Researcher: Which surface of the target does the binder cover?

Modeller: The target is an anti-sigma factor antagonist, and the binder, a nanobody, covers a largely helical face with exposed hydrophobic side chains and basic residues alongside. Every structure and binding outcome here is an in silico prediction, with nothing measured.

Researcher: The target sequence is: MSLTKSISADAATLTIHIKGKFDFNLVQSFRQAYAQIDKSITKVIIDLRETDYMDSSALGMLLNMQKSIDTQVNKFEISNCQPQLKKILQISRFDKKFDIN

The starting nanobody, numbered sequentially rather than by an antibody scheme, is: QVQLQESGGGLVQAGSSLRLACAATGSIDEDTLLGWYRQAPGKQRGMVAIISYRGDTAYADSVKGRFTISRDNAKNTVYLQMNSLKPEDTATYYCHALRIILDDDLVDAFDYWGQGTQVTVSS

In silico complex, binder last:
């Protein structure tokens, strides 16, 4: 599966794992991953450890997610980026809304 | 509202160069990221290069060292210089604008796409 999710042991963190291409083909799966999240979730992590490609559609999907759930989720993180993908996030100024690790 | 018009595509032999241009009309500001994407038949649309208003760039690994993106903010035009073209570069090339608004009260994003220009590289 190119997109999977997991919940932390304390039930407070949703992690969405992206494998391969993070692009428009994932829009439905990505939206489903954060649709109707449990009330206990206050942090979301987008784990890009296995992501080898990301485009501006992915950037829009990240912003749409943040906008959609920011009344419940107060911490957004993007983690494990490959260097070239981290540069895309940096030039797009995503550090204003996401912690980039 | 932004409209994007590509030009500069064509049919060339492998090893040749082409320069694509994309003229943007409408509101382009400091928060607008411009870029080039491509789609070959039977494949997904993929990022080629992106450039910020300040000139920061990122490239797909497959084109790094061969392609150069640049922008002229006074003309609202983005360019893709494509050197050492290969048959694998054959695709429809799309100009893309992403306007990102990040402030305390508003987070928003607006996508705009051009109609595309064909680049064909023969062996």
């Amino acid at each position: 599966m190119s997109l999977t999710k997991s919940i932390s042991a304390d039930a407070a963190t949703l992690t969405i794992h992206i494998k391969g291409k993070f692009d428009f083909n994932l829009v439905q799966s990505f939206r489903q991953a954060y649709a109707q999240i449990d009330k206990s979730i206050t942090k979301v992590i987008i784990d890009l450890r296995e992501t080898d490609y990301m485009d501006s559609s992915a950037l829009g999907m990240l912003l749409n997610m943040q906008k959609s759930i920011d009344t419940q989720v107060n911490k957004f993180e993007i983690s494990n980026c490959q260097p070239q993908l981290k540069k895309i996030l940096q030039i797009s100024r995503f550090d204003k809304k996401f912690d980039i690790n | 509202q932004v409209q994007l018009q590509e030009s500069g595509g064509g049919l060339v032999q492998a090893g040749s160069s082409l320069r694509l241009a994309c003229a943007a009309t409408g509101s382009i500001d400091e928060d607008t990221l411009l870029g080039w994407y491509r789609q070959a038949p039977g494949k997904q649309r993929g990022m080629v290069a992106i450039i910020s208003y300040r000139g920061d760039t990122a490239y797909a690994d497959s084109v790094k060292g061969r392609f150069t993106i640049s922008r002229d903010n006074a003309k609202n035009t983005v360019y893709l210089q494509m050197n050492s073209l290969k048959p694998e570069d054959t695709a429809t090339y799309y100009c893309h604008a992403l306007r990102i608004i990040l402030d305390d009260d508003l987070v928003d994003a607006f996508d705009y796409w051009g109609q595309g220009t064909q680049v064909t590289v023969s062996s």

For the first round, is the R54W, D56F, H96N variant a stronger binder than the starting design?

Modeller: No, it is predicted to be weaker. In the starting binder, CDR2's Arg54 sits near the target's like-charged Arg93, Asp56 rests on target Ile91, and CDR3's His96 hydrogen-bonds to target Ser56. The variant has no reliable pose, so any benefit from removing the repulsion is hidden. The start remains our working design, which changes only when a variant beats it.

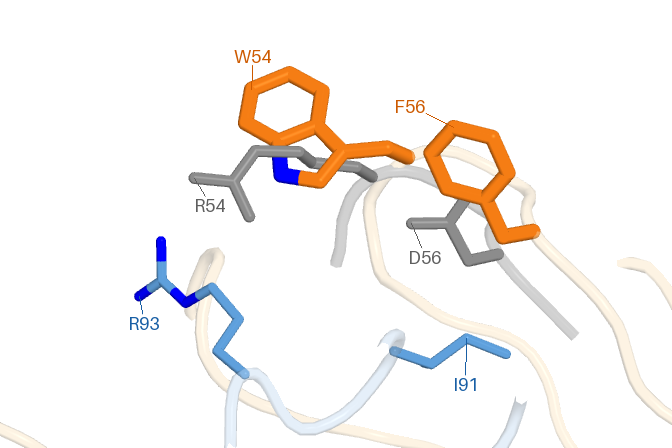
Binder mutations D56F and R54W near target Ile91 and Arg93, with old side chains gray, new ones orange and target residues blue. Each close-up shows one of several predicted models, with close polar atoms joined by dashes; some don't hold up in repeat predictions, and the text doesn't count them.

Researcher: What happens to binding if we go with L98K and I100P in CDR3?

Modeller: Predicted binding gets much weaker, and the pose becomes uncertain. Binder Leu98 lies against the target's Ser56 and Leu59, and Ile100 against its Leu63 and Ser92. Lysine would bring charge to a greasy surface, and proline may distort the loop.

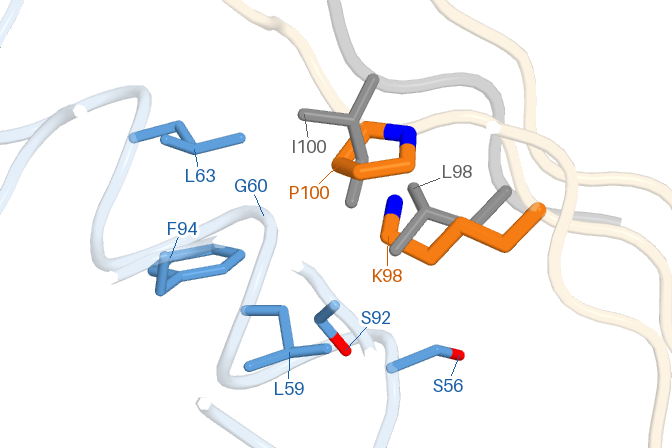
L98K and I100P with target Ser56, Leu59, Leu63 and Ser92.

Researcher: Do I100V, V107D and D108E, all in CDR3, leave binding better or worse?

Modeller: Better, by prediction, so they enter the working design. Binder Asp107 keeps valine's contact with target Leu63 and adds a salt bridge to target Lys97, a plausible source of the gain. Binder Val100 holds target Ser92 but leaves Leu63, and Glu108 lacks aspartate's salt bridge to target Lys67. The pose also shifts, bringing binder Ala109 onto target Ser56 and Leu59, and binder Asp111 near target Asp55.

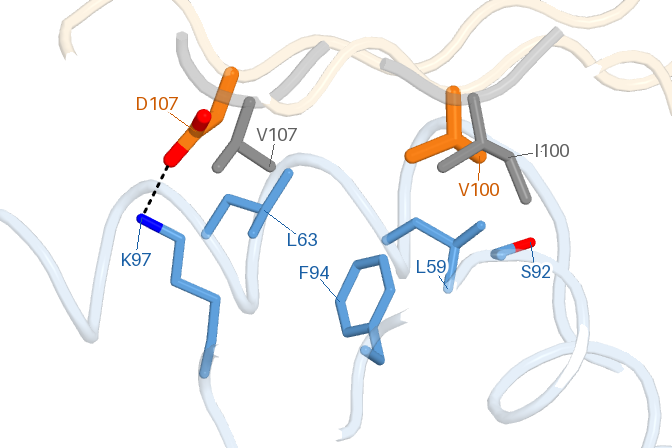
V107D and I100V with target Leu63, Ser92 and Lys97, the old binder overlaid on the new pose.

Researcher: With T57A in CDR2 and A109L and D111N in CDR3, does it bind more tightly or more loosely?

Modeller: More tightly in the model, and all three carry forward. Binder Leu109 spans the target's Leu59 and Leu63, probably covering more hydrophobic surface than alanine. Binder Asn111 retains a hydrogen bond to target Ser56 while shedding the negative charge beside target Asp55. Position 57 only grazes the target either way. No mutation can take sole credit.

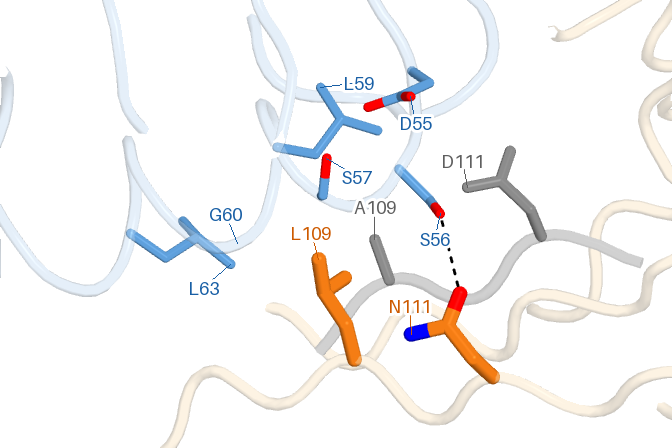
A109L and D111N with target Asp55, Ser56, Leu59 and Leu63.

Researcher: Is binding enhanced by I50F and D56Y in CDR2, with L98S?

Modeller: No, it is predicted to be greatly diminished, with no dependable pose. Binder Ile50, Asp56 and Leu98 touch the target's Ile88, Ile91 and Ser56, respectively. The rings may crowd that helix, or serine may be too small to replace leucine.

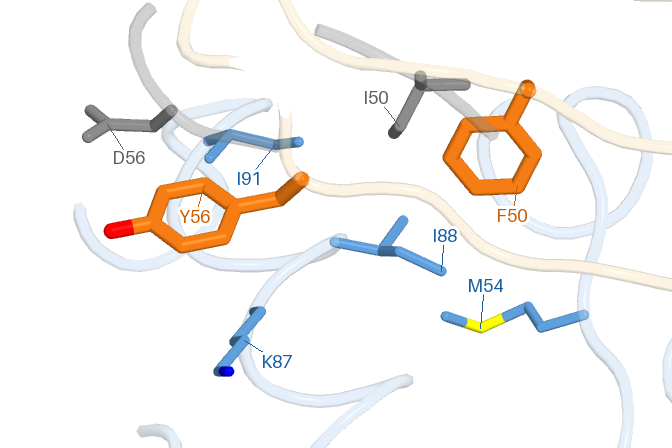
I50F and D56Y with target Lys87, Ile88 and Ile91.

Researcher: Is the D56N, N111A variant stronger than the working design?

Modeller: No, weaker in the prediction. Binder Asn56 sits on target Ile91 just as aspartate does, but Ala111 cannot make asparagine's hydrogen bond to target Ser56. That loss is the likelier cause.

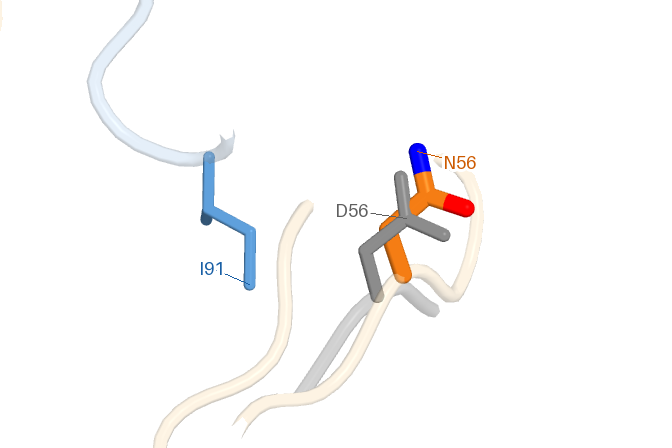
D56N beside target Ile91.

Researcher: What happens with D31W in CDR1, A58L in CDR2, and D107Y?

Modeller: Computed binding gets much weaker. Binder Trp31 loses aspartate's salt bridge to target Arg93 and finds no lasting contact. Binder Tyr107 lies against target Lys67 and Lys97 without the charge pairing, while position 58 moves from target Lys87 to Ile88. The added bulk apparently cannot replace the lost polar interactions.

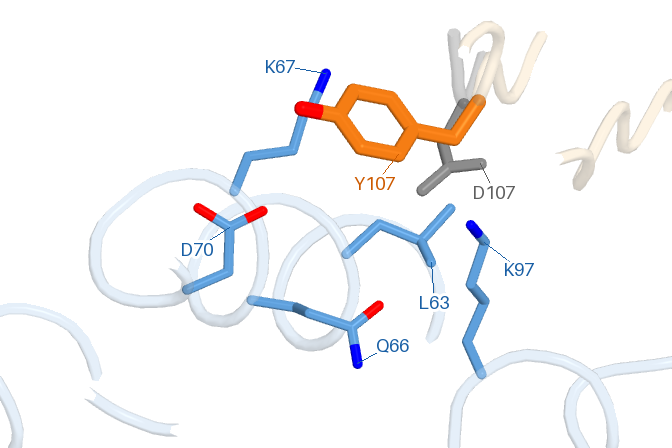
D107Y with target Leu63, Lys67 and Lys97.

Researcher: Tell me whether I50L, with L102Y and D103F in CDR3, leaves binding better or worse.

Modeller: Far worse, as modelled. Binder Leu102 nestles among the target's Leu63, Arg93, Phe94 and Lys97. Tyrosine gains hydrogen bonds to the backbone of target Ser92 and Arg93 but leaves Leu63 and Phe94, probably a poor trade. Binder Phe103 loses the backbone hydrogen bond to target Lys97, and Leu50 gives up target Ile88, only brushing Ile91.

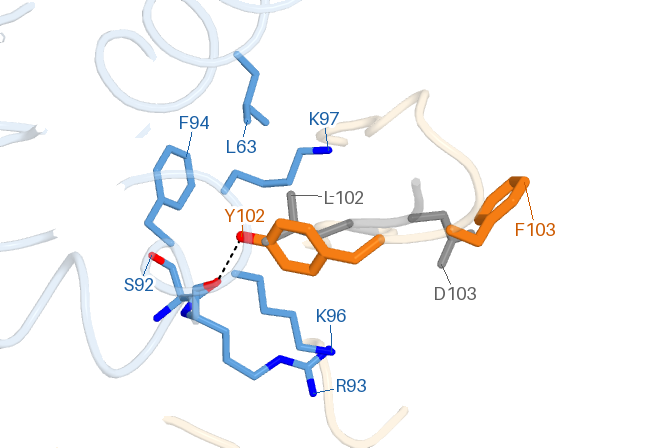
L102Y and D103F with target Leu63, Arg93, Phe94 and Lys97.

Researcher: Does the variant with L33D in CDR1, S52R in CDR2, and D107S bind more tightly or more loosely?

Modeller: Much more loosely, the model predicts, and it cannot place the binder with confidence. Binder Leu33 covers target Ile91 and Ser92, with binder Ser52 at the edge of Ile91. Charges probably suit that nonpolar spot badly, and serine at 107 cannot form the salt bridge to target Lys97.

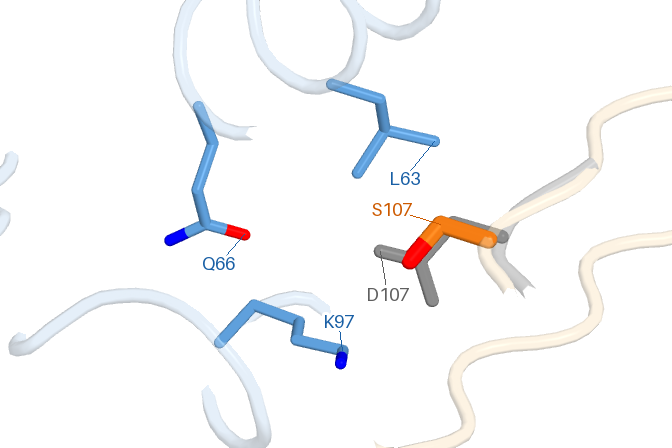
D107S with target Leu63, Gln66 and Lys97.

Researcher: Is binding enhanced by I50F with D107L?

Modeller: No, predicted binding is essentially unaltered, so the working design stays. Binder Phe50 reaches target Ile91 as well as Ile88, so this ring can be accommodated. Binder Leu107 loses the salt bridge but lies against target Lys67 and Lys97, with a backbone hydrogen bond to Lys67. Binder Asp104 and Glu108 now pair with those lysines, which may compensate.

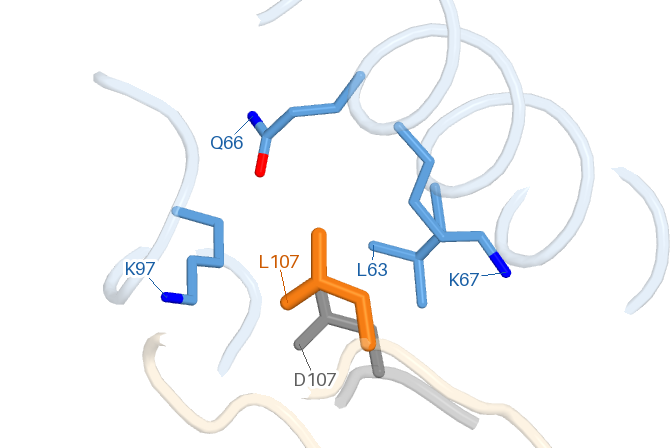
D107L with target Leu63, Lys67 and Lys97.

Researcher: Is the variant with D31N and, in CDR2, Y53R a stronger binder?

Modeller: Yes, it is predicted to be stronger, and both mutations are kept. Binder Asn31 trades the salt bridge with target Arg93 for a hydrogen bond and close packing, so a neutral partner seems to serve there. Binder position 53 makes no lasting contact before or after, and the contacts do not fully explain the gain.

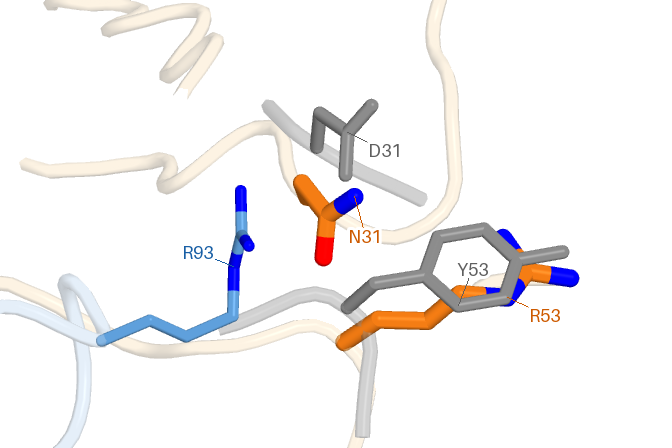
D31N and Y53R with target Arg93.

Researcher: What happens if we go with L33F and I50V?

Modeller: Binding is expected to get much weaker, and no trustworthy pose emerges. Binder Leu33 and Ile50 share target Ile91, with Ile50 also on target Ile88. Both replacements are hydrophobic, so shape is the likely problem: phenylalanine may crowd, or valine may leave a gap.

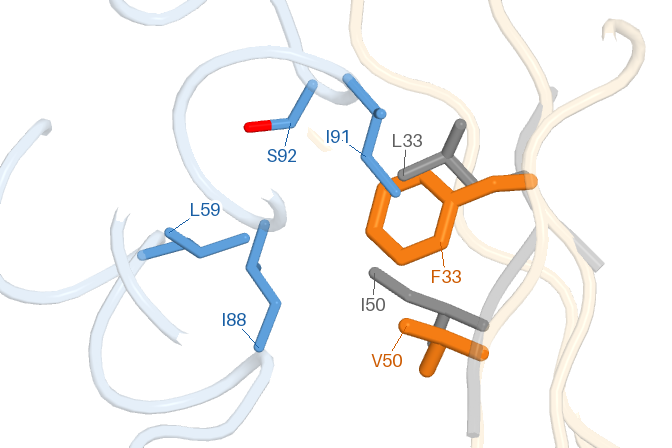
L33F and I50V with target Ile88, Ile91 and Ser92.

Researcher: Do H96S and L109S leave it binding better or worse?

Modeller: Far worse, by prediction. Binder Ser109 hydrogen-bonds to the backbone of target Ser56 and Gly60 but uncovers Leu59 and Leu63, which probably costs more. Position 96 loses only a faint contact with target Ser56. Farther away, binder Asn31 lets go of target Arg93.

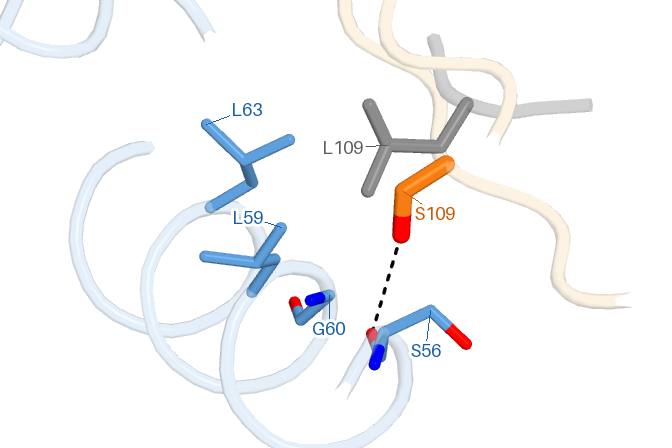
L109S with target Ser56, Leu59, Gly60 and Leu63.

Researcher: With D56T, plus L106E and F110I in CDR3, is binding tighter or looser?

Modeller: Tighter in the model, and this becomes the working design. Binder Asp56 by now only skims target Lys87 and Ile91, whereas threonine settles on Ile91, perhaps through its methyl group. Binder Ser52 joins it there, though Ile50 leaves target Ile88. Positions 106 and 110 make no persistent contact before or after, so any contribution from them is unexplained.

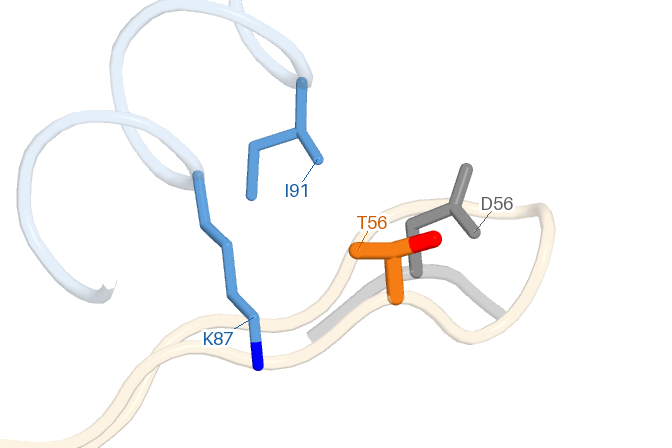
D56T with target Lys87 and Ile91.

Researcher: Is binding enhanced by Y59V in CDR2, with L102P and D103S?

Modeller: No, it is predicted to fall sharply, leaving no credible pose. Binder Tyr59 and Asp103 use their backbones to hydrogen-bond to target Gln84 and Lys97, respectively. Proline at 102 is the likeliest culprit, since it would remove leucine's broad packing around target Phe94 and could bend the loop.

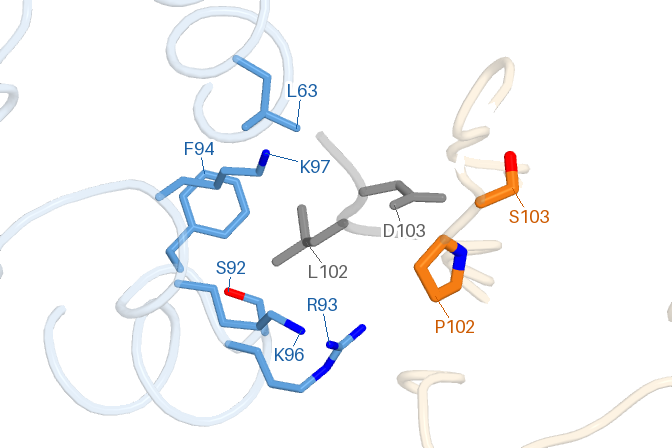
L102P and D103S with target Leu63, Phe94 and Lys97, the variant overlaid on the earlier design's pose.

Researcher: Is the A57E, L102Y, N111Q variant stronger?

Modeller: No, far weaker in the prediction. Binder Tyr102 again bonds to the target's backbone and again leaves its Leu63, though it keeps Phe94 this time. The neighbouring binder Asp103 loses its hold on target Lys97. Binder Gln111 still bonds to target Ser56 and position 57 remains peripheral, so suspicion falls on the tyrosine.

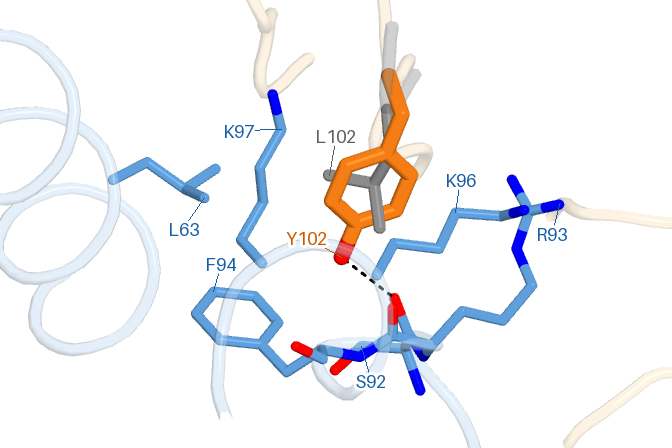
L102Y with target Leu63, Arg93, Phe94 and Lys97.

Researcher: What happens with S52A and L109F?

Modeller: Modelled binding gets much weaker, and the binder's placement is unclear. Alanine removes the hydroxyl of binder Ser52, which sits against target Ile91. Phenylalanine may be too bulky for leucine's place on target Leu59 and Leu63, but the two effects cannot be separated.

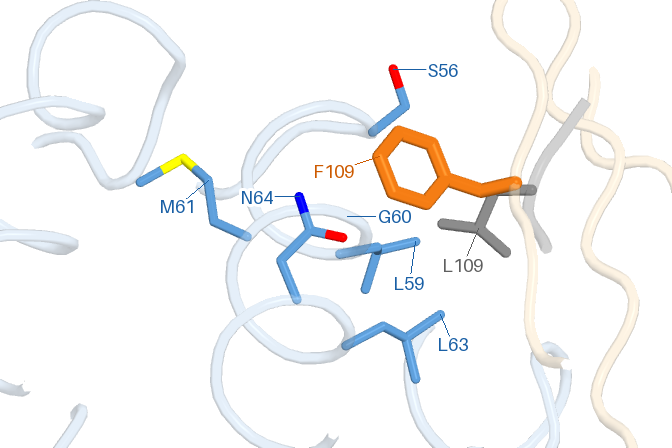
L109F with target Leu59, Gly60 and Leu63.

Researcher: Tell me whether L98T and D105I, both in CDR3, leave binding better or worse.

Modeller: Far worse, as computed. The shorter binder Thr98 hardly reaches target Ser56, and Ile105 loses aspartate's slight contact with target Lys67. Binder Asn31 and Val100 also lose their hydrogen bonds to target Arg93, suggesting a disturbance that spreads beyond the mutated sites.

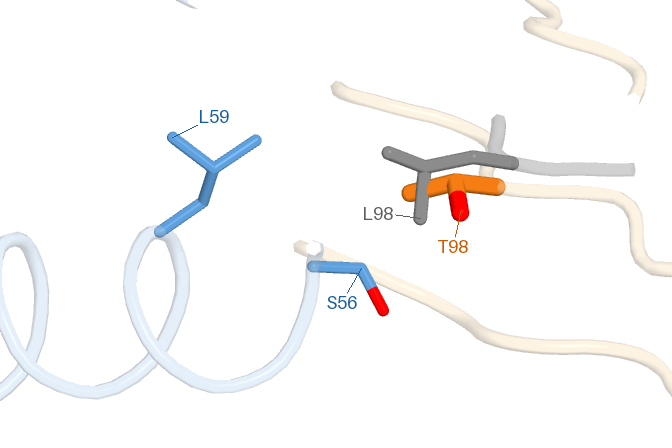
L98T with target Ser56 and Leu59.

Researcher: Does the L33A, L98I, N111Q variant bind more tightly or more loosely?

Modeller: More loosely, the model predicts. Binder Ile98 and Gln111 both preserve their contacts with target Ser56. Binder Ala33, however, only brushes target Ile91 and misses Ser92, so losing leucine's coverage is the most plausible cause.

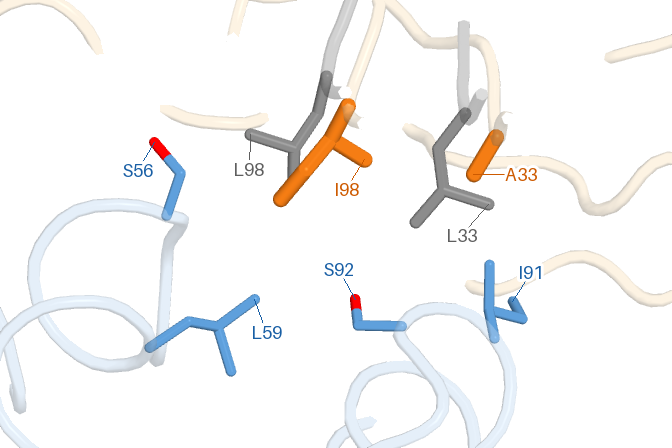
L98I and L33A with target Ser56, Leu59, Ile91 and Ser92.

Researcher: Which design comes out best overall?

Modeller: The working design from the D56T, L106E, F110I round. It also carries D31N, Y53R, T57A, I100V, V107D, D108E, A109L and D111N, and is predicted to bind far better than the start, with a confident interface.

Its sequence is: QVQLQESGGGLVQAGSSLRLACAATGSIDENTLLGWYRQAPGKQRGMVAIISRRGTAAYADSVKGRFTISRDNAKNTVYLQMNSLKPEDTATYYCHALRVILDDDEDELINYWGQGTQVTVSS

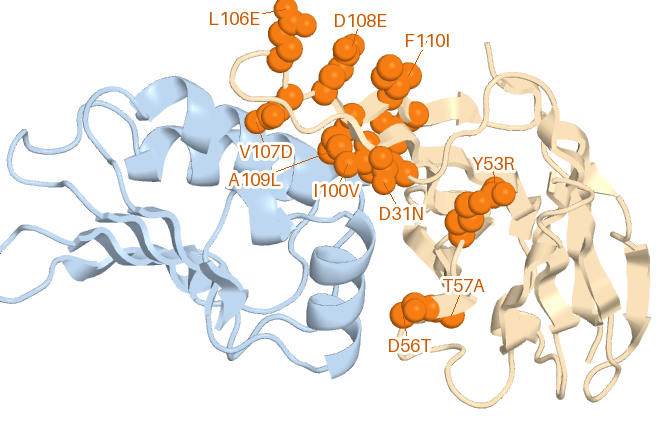
The final complex, with the target pale blue, the binder pale orange and side chains that differ from the start as orange spheres.

Researcher: So what does this target want from a binder?

Modeller: The predictions favor medium-sized aliphatic side chains on its hydrophobic patches, though mutations come in groups, so each preference is an inference. Leucine suits binder position 109 on target Leu59 and Leu63, 102 beside target Phe94, 33 on target Ile91 and Ser92, and 98 against target Ser56. Binder Ile50, Ser52 and Thr56 complete the cover on target Ile91.

Around these, the predictions favor well-placed polar partners: binder Asn31 for target Arg93, neutral Asn111 for target Ser56 next to Asp55, and an acid for target Lys97, supplied by binder Asp107. The binder's framework contributes too, with Tyr37 on target Ser56 and Met47 on target Tyr53.

They argue against shrinking or charging those leucines, putting proline at binder positions 100 or 102, and placing aromatic rings at 31, 33, 56, 102 or 109. Above all, avoid trading hydrophobic packing for new hydrogen bonds, an exchange that accompanies much weaker predicted binding at both 102 and 109.